Mutating a helical minibinder against a Leviviricetes coat protein

The binder covers a patch of the Leviviricetes coat protein made of several strands and two loops. One loop runs from an arginine through small polar residues to an alanine and a leucine, and the other is rich in glycine. The binder, a 68-residue miniprotein, lays three helices against this surface.

Target sequence: MAYTLTDPISITIDGVAHSLKRVNQDAYGSEYLDRSTSALYEVRMKIRHTKEASKIGQIRMDRHNVELTKTVYGSGINPDVVTQAYIVIRNGYNAPTADTQKLSSGLVAALTADNLTGVINWQN

Starting binder sequence: SNHRLSEAERRRKRARLAALEQEARAFRNKYAHLPLSEAEAALSDEEREELKRINAEMTQLDQELAQQ

Here is the predicted structure of the unmutated complex.
């Protein structure tokens, strides 16, 4: 077996390393959580896979959603502040893994800090 | 490491989780006026550790509730 998703998953946000431990898993998804690095926020990753419905004559698509959520805990009557980023990868059920991975890696590489800032500021 | 929980046990754990969230929220209110980075710096070691203990219990309860 060449590679398997780890438990925990390490993620660095703003220079702070977070160790996200698996807190839920089923046949089609998982959830990872770090609530130990900061007293004031948590980081959660959800991974979900779906076999999309298809019509006759269309290739069935698999869908993979990876969602990262930072929740800054609220104080007193103030609500939690939630920020999310996620990626959705769709591939034909018989597509070579390498082709899908290469496309996905290209997207990730293009989303530099400057480009992300641009997108967040409504550039297109 | 967790056995199946009864509905009564689940209700108690959810209630405890909600109570811990309320306690932590009230505790954090002291720093509600500060941006996150300033609040992080302003917490005393004792305050930080107390909030982390609350967070750890909440995490344990989340894990227990997530199992059958």
């Amino acid at each position: 077996m060449a590679y398997t998703l780890t438990d925990p998953i390490s993620i660095t946000i703003d220079g702070v390393a977070h160790s996200l431990k698996r807190v839920n898993q089923d046949a089609y998804g998982s959830e990872y959580l770090d609530r130990s690095t900061s007293a004031l926020y948590e980081v959660r990753m959800k991974i979900r896979h779906t076999k999309e419905a298809s019509k006759i004559g269309q290739i069935r698509m698999d869908r993979h959603n990876v969602e990262l959520t930072k929740t800054v805990y609220g104080s007193g009557i103030n609500p939690d502040v939630v920020t999310q980023a996620y990626i959705v990868i769709r591939n034909g059920y018989n597509a070579p893994t390498a082709d899908t991975q290469k496309l996905s890696s290209g997207l990730v590489a293009a989303l530099t800090a400057d480009n992300l800032t641009g997108v967040i500021n409504w550039q297109n | 490491s967790n056995h199946r929980l009864s509905e009564a046990e689940r209700r108690r754990k959810r209630a405890r989780l909600a109570a811990l969230e309320q306690e932590a929220r009230a505790f954090r209110n002291k720093y509600a006026h500060l941006p996150l980075s300033e609040a992080e710096a302003a917490l005393s070691d004792e305050e930080r550790e107390e909030l982390k203990r609350i967070n750890a219990e909440m995490t344990q309860l989340d894990q227990e509730l997530a199992q059958q």

The structures are computed rather than measured, and so is every verdict on whether a mutation strengthens binding, weakens it or leaves it alone. All mutations are in the binder. Each design is built on and compared with the reference, meaning the best design so far, which at first is the starting sequence.

Lys52Thr, in the third helix, is predicted to bind about as tightly as the reference. The lysine rests against target Ala39, while the shorter threonine makes no lasting contact, so that touch seems to be worth little. Lys52 stays.

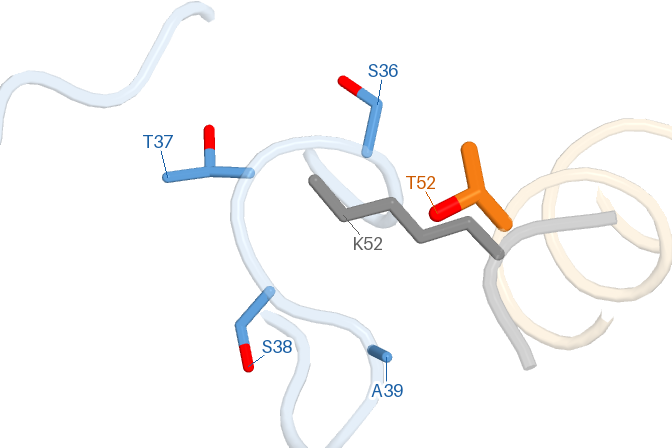
Lys52Thr beside target Ser36, Thr37, Ser38 and Ala39, with the old side chain gray, the new one orange and the target's residues blue. Each close-up shows one of several predicted models, with close polar atoms joined by dashes; only those that persist from model to model count as bonds in the text.

Glu21Arg + Asn29Asp + Glu40Asn is predicted to bind more weakly, and the model cannot place it reliably. In the reference, Glu21 has no stable contact and Asn29 only grazes target Ser75 and Gly76. Glu40, in the second helix, hydrogen bonds to target Ser38 and lies against target Leu40. It has the most to lose, though the three effects cannot be separated.

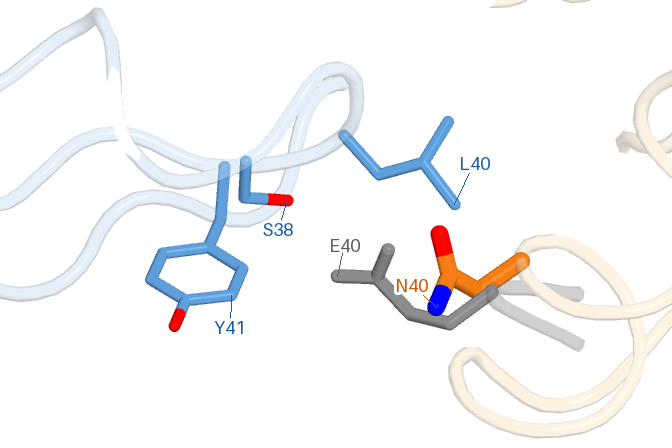
Glu40Asn with target Ser38, Leu40 and Tyr41.

Glu40Met alone also gives weaker predicted binding and an uncertain binding mode. Methionine could in principle cover target Leu40, but it is a poor hydrogen bond partner for target Ser38. This suggests that the polar tip of the glutamate matters.

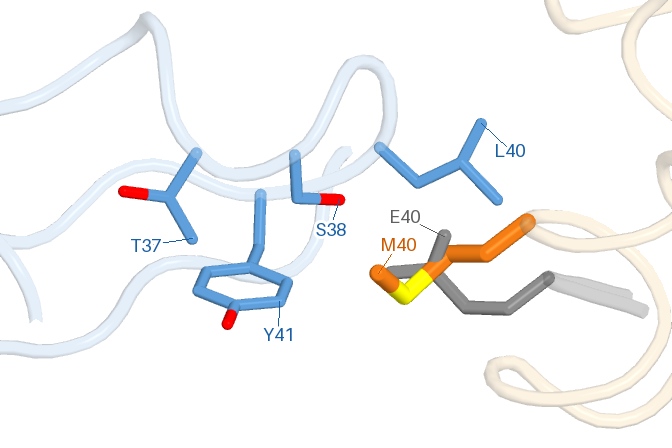
Glu40Met with target Thr37, Ser38, Leu40 and Tyr41.

With Lys52Phe, the binder is predicted to bind more tightly. Where lysine reaches only target Ala39, the phenyl ring lies along target Ser36, Thr37, Ser38 and Ala39. Small side chains leave a loop's backbone accessible, and a flat ring probably gains by covering it. This design becomes the reference.

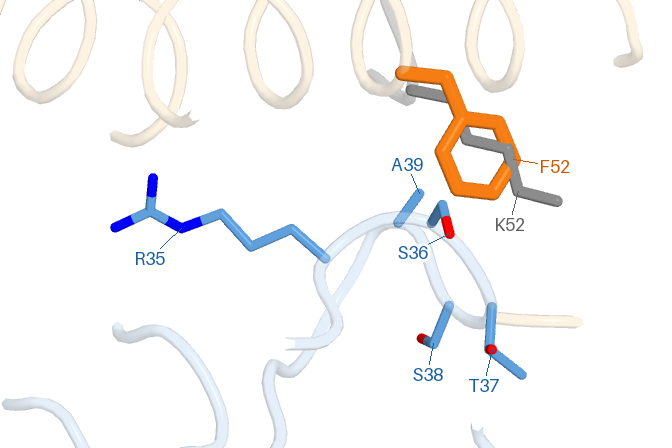
Lys52Phe along the target loop from Arg35 to Ala39.

Ala39Phe + Leu43Tyr + Asp62Gln is predicted to bind far more weakly, with no trustworthy complex to inspect. Binder Ala39 and Leu43 both sit by target Leu40, the first only brushing it, so two aromatic rings might crowd that spot. Glutamine also removes the charge behind Asp62's salt bridge to target Arg35. Either could contribute.

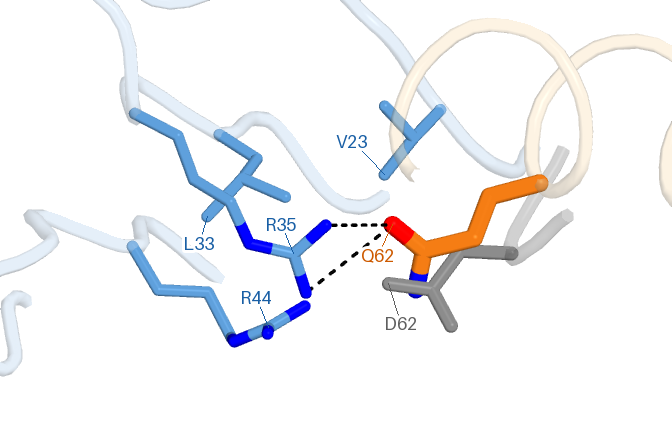
Asp62Gln with target Val23, Leu33, Arg35 and Arg44.

For Arg28Gly, in the first helix, predicted binding is much weaker and the placement is unresolved. Arg28 lies against target Leu40 and Tyr73 and hydrogen bonds to the backbone of target Gly74, tying the two loops together. Glycine offers no side chain for either job and may also loosen the helix.

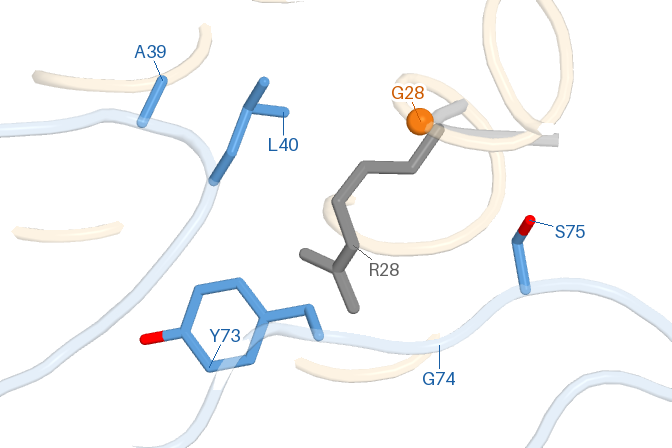
Arg28Gly with target Ala39, Leu40, Tyr73, Gly74 and Ser75.

Arg28Leu + Ala32Ile + Phe52Val is likewise predicted to bind far more weakly, and no dependable arrangement emerges. Leucine cannot make the arginine's hydrogen bond, and valine is probably too small to cover the loop as Phe52 does. Isoleucine adds bulk where Ala32 just skims target Ser75 and Asn78. The blame cannot be assigned to one mutation.

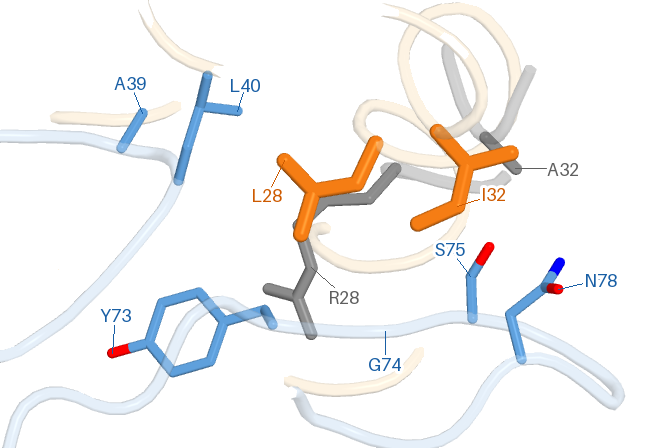
Arg28Leu and Ala32Ile with target Ala39, Leu40, Tyr73, Gly74, Ser75 and Asn78.

Glu40His lowers the predicted affinity. Histidine still touches target Leu40, but it hydrogen bonds to the backbone of target Tyr73 instead of to Ser38. Meanwhile, binder Arg25 loses its contact with target Gly74 and Ser75 and its hydrogen bond to the Asn78 backbone. The new bond apparently fails to pay for these losses.

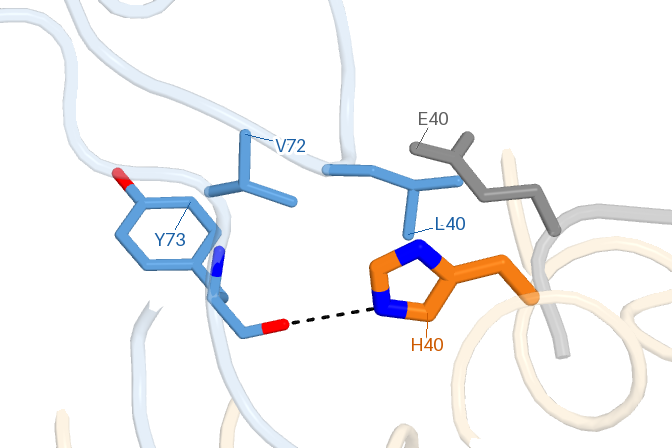
Glu40His with target Leu40, Val72 and Tyr73, the old binder superimposed on the new pose.

Asp62Glu, in the third helix, is predicted to bind more tightly. Aspartate forms a salt bridge with target Arg35, and glutamate keeps it while also reaching target Arg44. One extra methylene seems to put the same charge where both arginines can use it. Glu62 joins Phe52 in the reference.

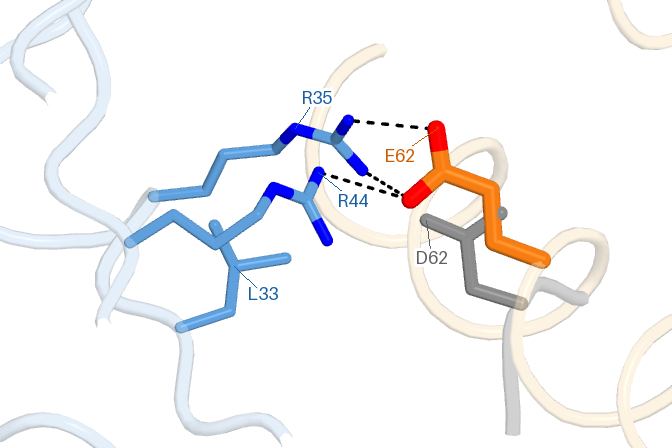
Asp62Glu with target Leu33, Arg35 and Arg44.

Glu40Asn + Glu62Gln + Gln63Ile is expected to bind much more weakly. Asn40 loses the hydrogen bond to target Ser38 and hardly reaches target Leu40, and binder Leu36 slips off target Tyr41. Gln62 retains a hydrogen bond to target Arg35 but forms no salt bridges, while Ile63 meets target Val23 as the glutamine does. Removing the two carboxylates is the likeliest cause, although neither change is isolated here.

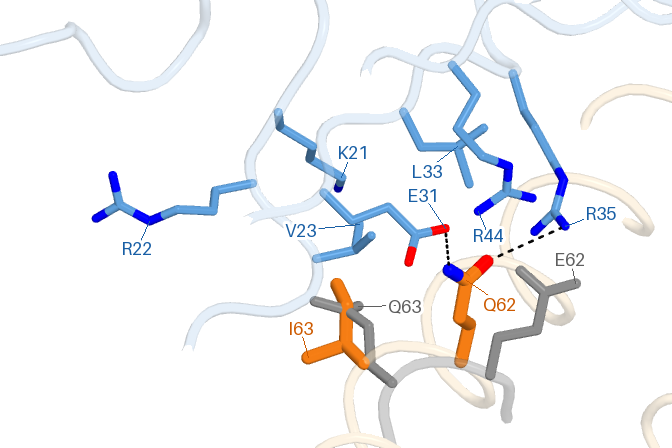
Glu62Gln and Gln63Ile with target Lys21, Arg22, Val23, Glu31, Leu33, Arg35 and Arg44.

Tighter binding is predicted for Leu17Phe + Asn29Ala + Ala32Ser, all in the first helix. Phe17 just reaches target Arg35, where leucine has no lasting contact. Ala29 only brushes target Ser75 and Gly76, easing off the asparagine's contact with Gly76, and Ser32 skims target Ser75 and Asn78 much as alanine does. Elsewhere, binder Ala66 settles against target Asn24, and Glu62 comes near the like-charged target Glu31. These small shifts do not clearly explain the gain. All three mutations are carried forward.

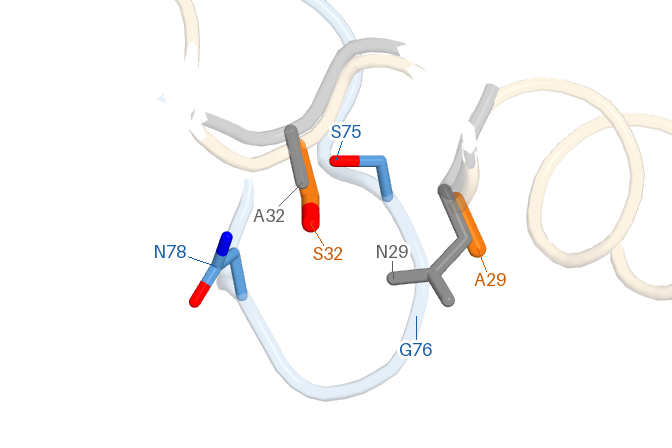
Asn29Ala and Ala32Ser with target Ser75, Gly76 and Asn78.

Phe52Tyr + Asn55Glu + Thr59Val is predicted to bind far more weakly, and its position on the target is uncertain. In the reference, Asn55 leans on target Arg35 and hydrogen bonds to its backbone, and Thr59 hydrogen bonds to the same arginine. Valine lacks the threonine's hydroxyl, glutamate cannot donate to a backbone carbonyl, and tyrosine adds a hydroxyl to a ring already fitted against the loop. Any of these may hurt.

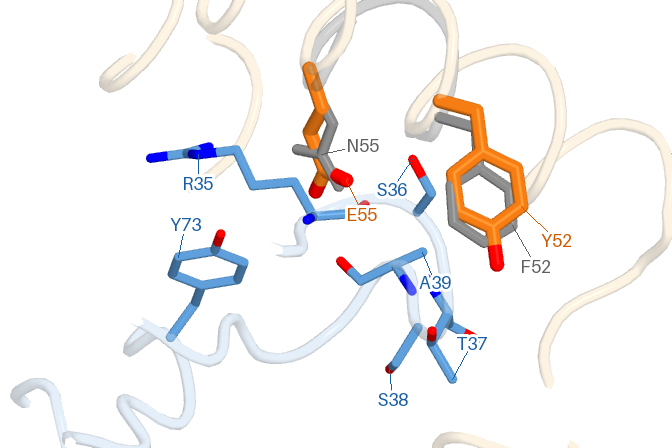
Phe52Tyr and Asn55Glu with target Arg35 through Ala39 and Tyr73.

Arg28Phe + Leu36Phe + Glu40Tyr sharply reduces predicted binding, leaving no credible docked structure. All three original side chains touch target Leu40, and binder Leu36 also contacts target Tyr41 and Val72. Three rings may overfill this shared space, and they replace the groups that hydrogen bond to target Gly74 and Ser38.

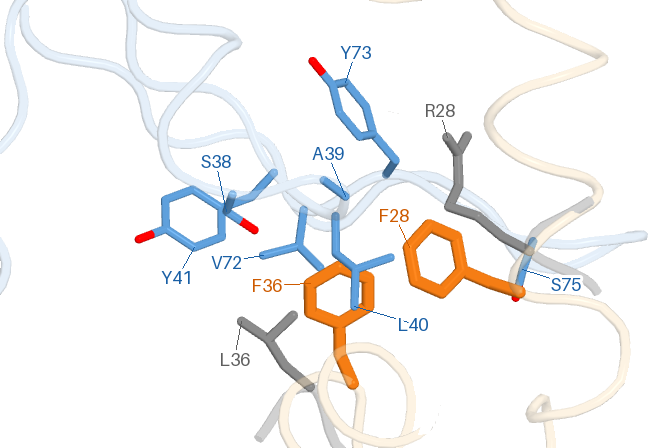
Leu36Phe and Arg28Phe with target Ser38 through Tyr41, Val72, Tyr73 and Ser75, the variant superimposed on the earlier design's pose.

Ser32Thr + Ser37Glu + Gln63Met is predicted to bind more tightly. Where serine only skims the glycine-rich loop, Thr32 sits against target Gly74 and Asn78 and hydrogen bonds to Ser75 and Asn78. Binder position 37 makes no stable contact either way, and Met63 keeps the contact with target Val23. Binder Arg25 trades several contacts along that loop for a hydrogen bond to the target's Gly74 backbone, and Arg28 gains one to the target's Ala39 backbone. Thr32 is the most visible change, but the credit belongs to the set, which becomes the reference.

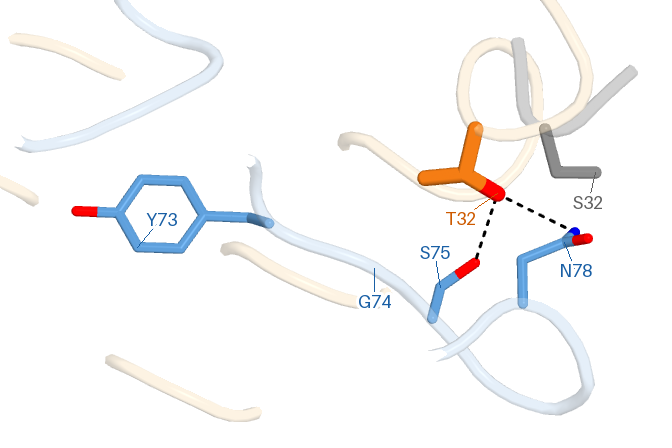
Ser32Thr with target Tyr73, Gly74, Ser75 and Asn78.

Thr32Leu + Glu40Asn + Asn55Asp comes out with weaker predicted binding. Leu32 still covers target Gly74, Ser75 and Asn78, but without the threonine's hydrogen bonds. Asn40 again loses target Ser38, and Asp55 stays against target Arg35 but drops the bond to its backbone. Binder Arg25 picks up a backbone hydrogen bond with target Ser75, which seemingly does not compensate.

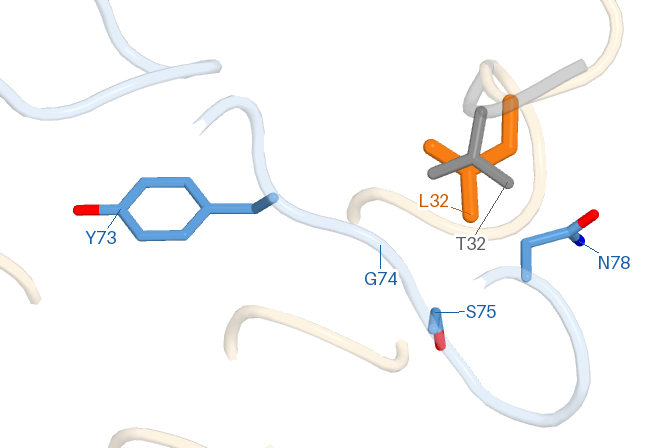
Thr32Leu with target Tyr73, Gly74, Ser75 and Asn78.

Leu51Trp + Asn55Tyr + Ala66Phe is predicted to bind much more weakly. Trp51 and Phe66 keep their predecessors' partners, target Ala39 and Asn24. Tyr55 spreads over target Arg35, Ala39 and Tyr73, moving its hydrogen bond from the Arg35 backbone to that of Ala39. However, binder Phe17 leaves target Arg35, Leu43 leaves target Leu40, and Arg28 loses its bond to target Ala39. The added bulk may be displacing neighbors that already fit.

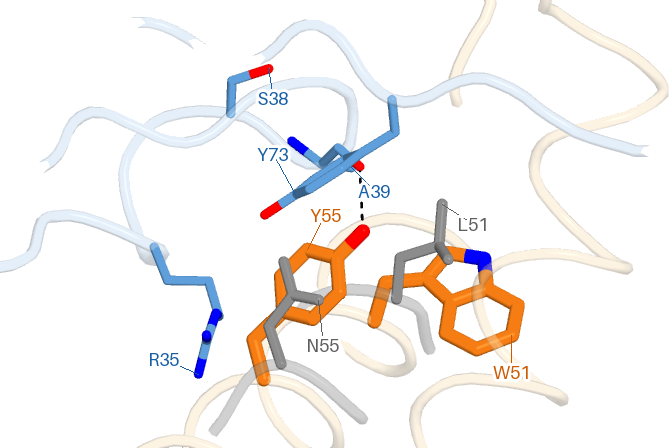
Asn55Tyr and Leu51Trp with target Arg35, Ser38, Ala39 and Tyr73.

Ala66Gln leaves predicted binding essentially unchanged. Glutamine keeps the alanine's contact with target Asn24 and adds a hydrogen bond to it. At the edge of an interface, such a bond may do little more than replace one to water. Ala66 stays.

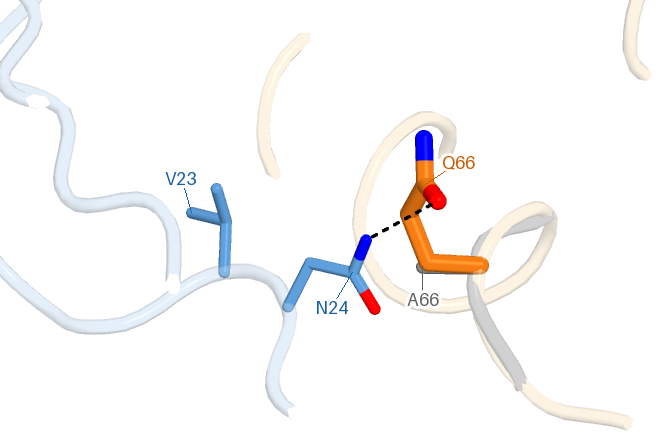
Ala66Gln with target Val23 and Asn24.

The best design overall therefore carries Leu17Phe + Asn29Ala + Ala32Thr + Ser37Glu + Lys52Phe + Asp62Glu + Gln63Met. It is predicted to bind far more tightly than the starting binder, with a confidently modelled interface.

Final binder sequence: SNHRLSEAERRRKRARFAALEQEARAFRAKYTHLPLEEAEAALSDEEREELFRINAEMTQLEMELAQQ

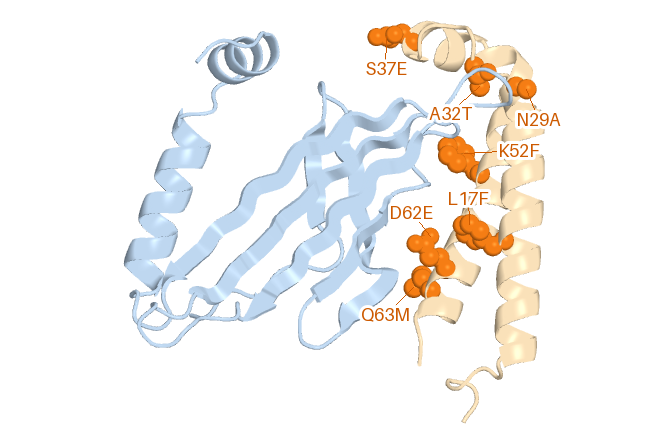
The whole final complex, with the target pale blue, the binder pale orange and the side chains that differ from the start as orange spheres.

For this target, the predictions favor a phenylalanine at binder position 52 to cover the target's Ser36 to Ala39 stretch, and a glutamate at 62 to reach both target Arg35 and Arg44. Around target Leu40, they favor keeping Arg28 and Glu40, which combine nonpolar contact with hydrogen bonding, alongside Leu36 and Leu43. With less certainty, since these positions change only in groups, they favor small polar side chains: Thr32 facing target Ser75 and Asn78, and Asn55 and Thr59 facing target Arg35. Binder Arg25, never mutated, supplies a salt bridge to target Asp80, while position 66 accepts alanine or glutamine. The changes to avoid, according to the predictions, are stripping Arg28 of its side chain, removing the carboxylates at 40 and 62, and crowding several large aromatics into places where smaller residues already fit.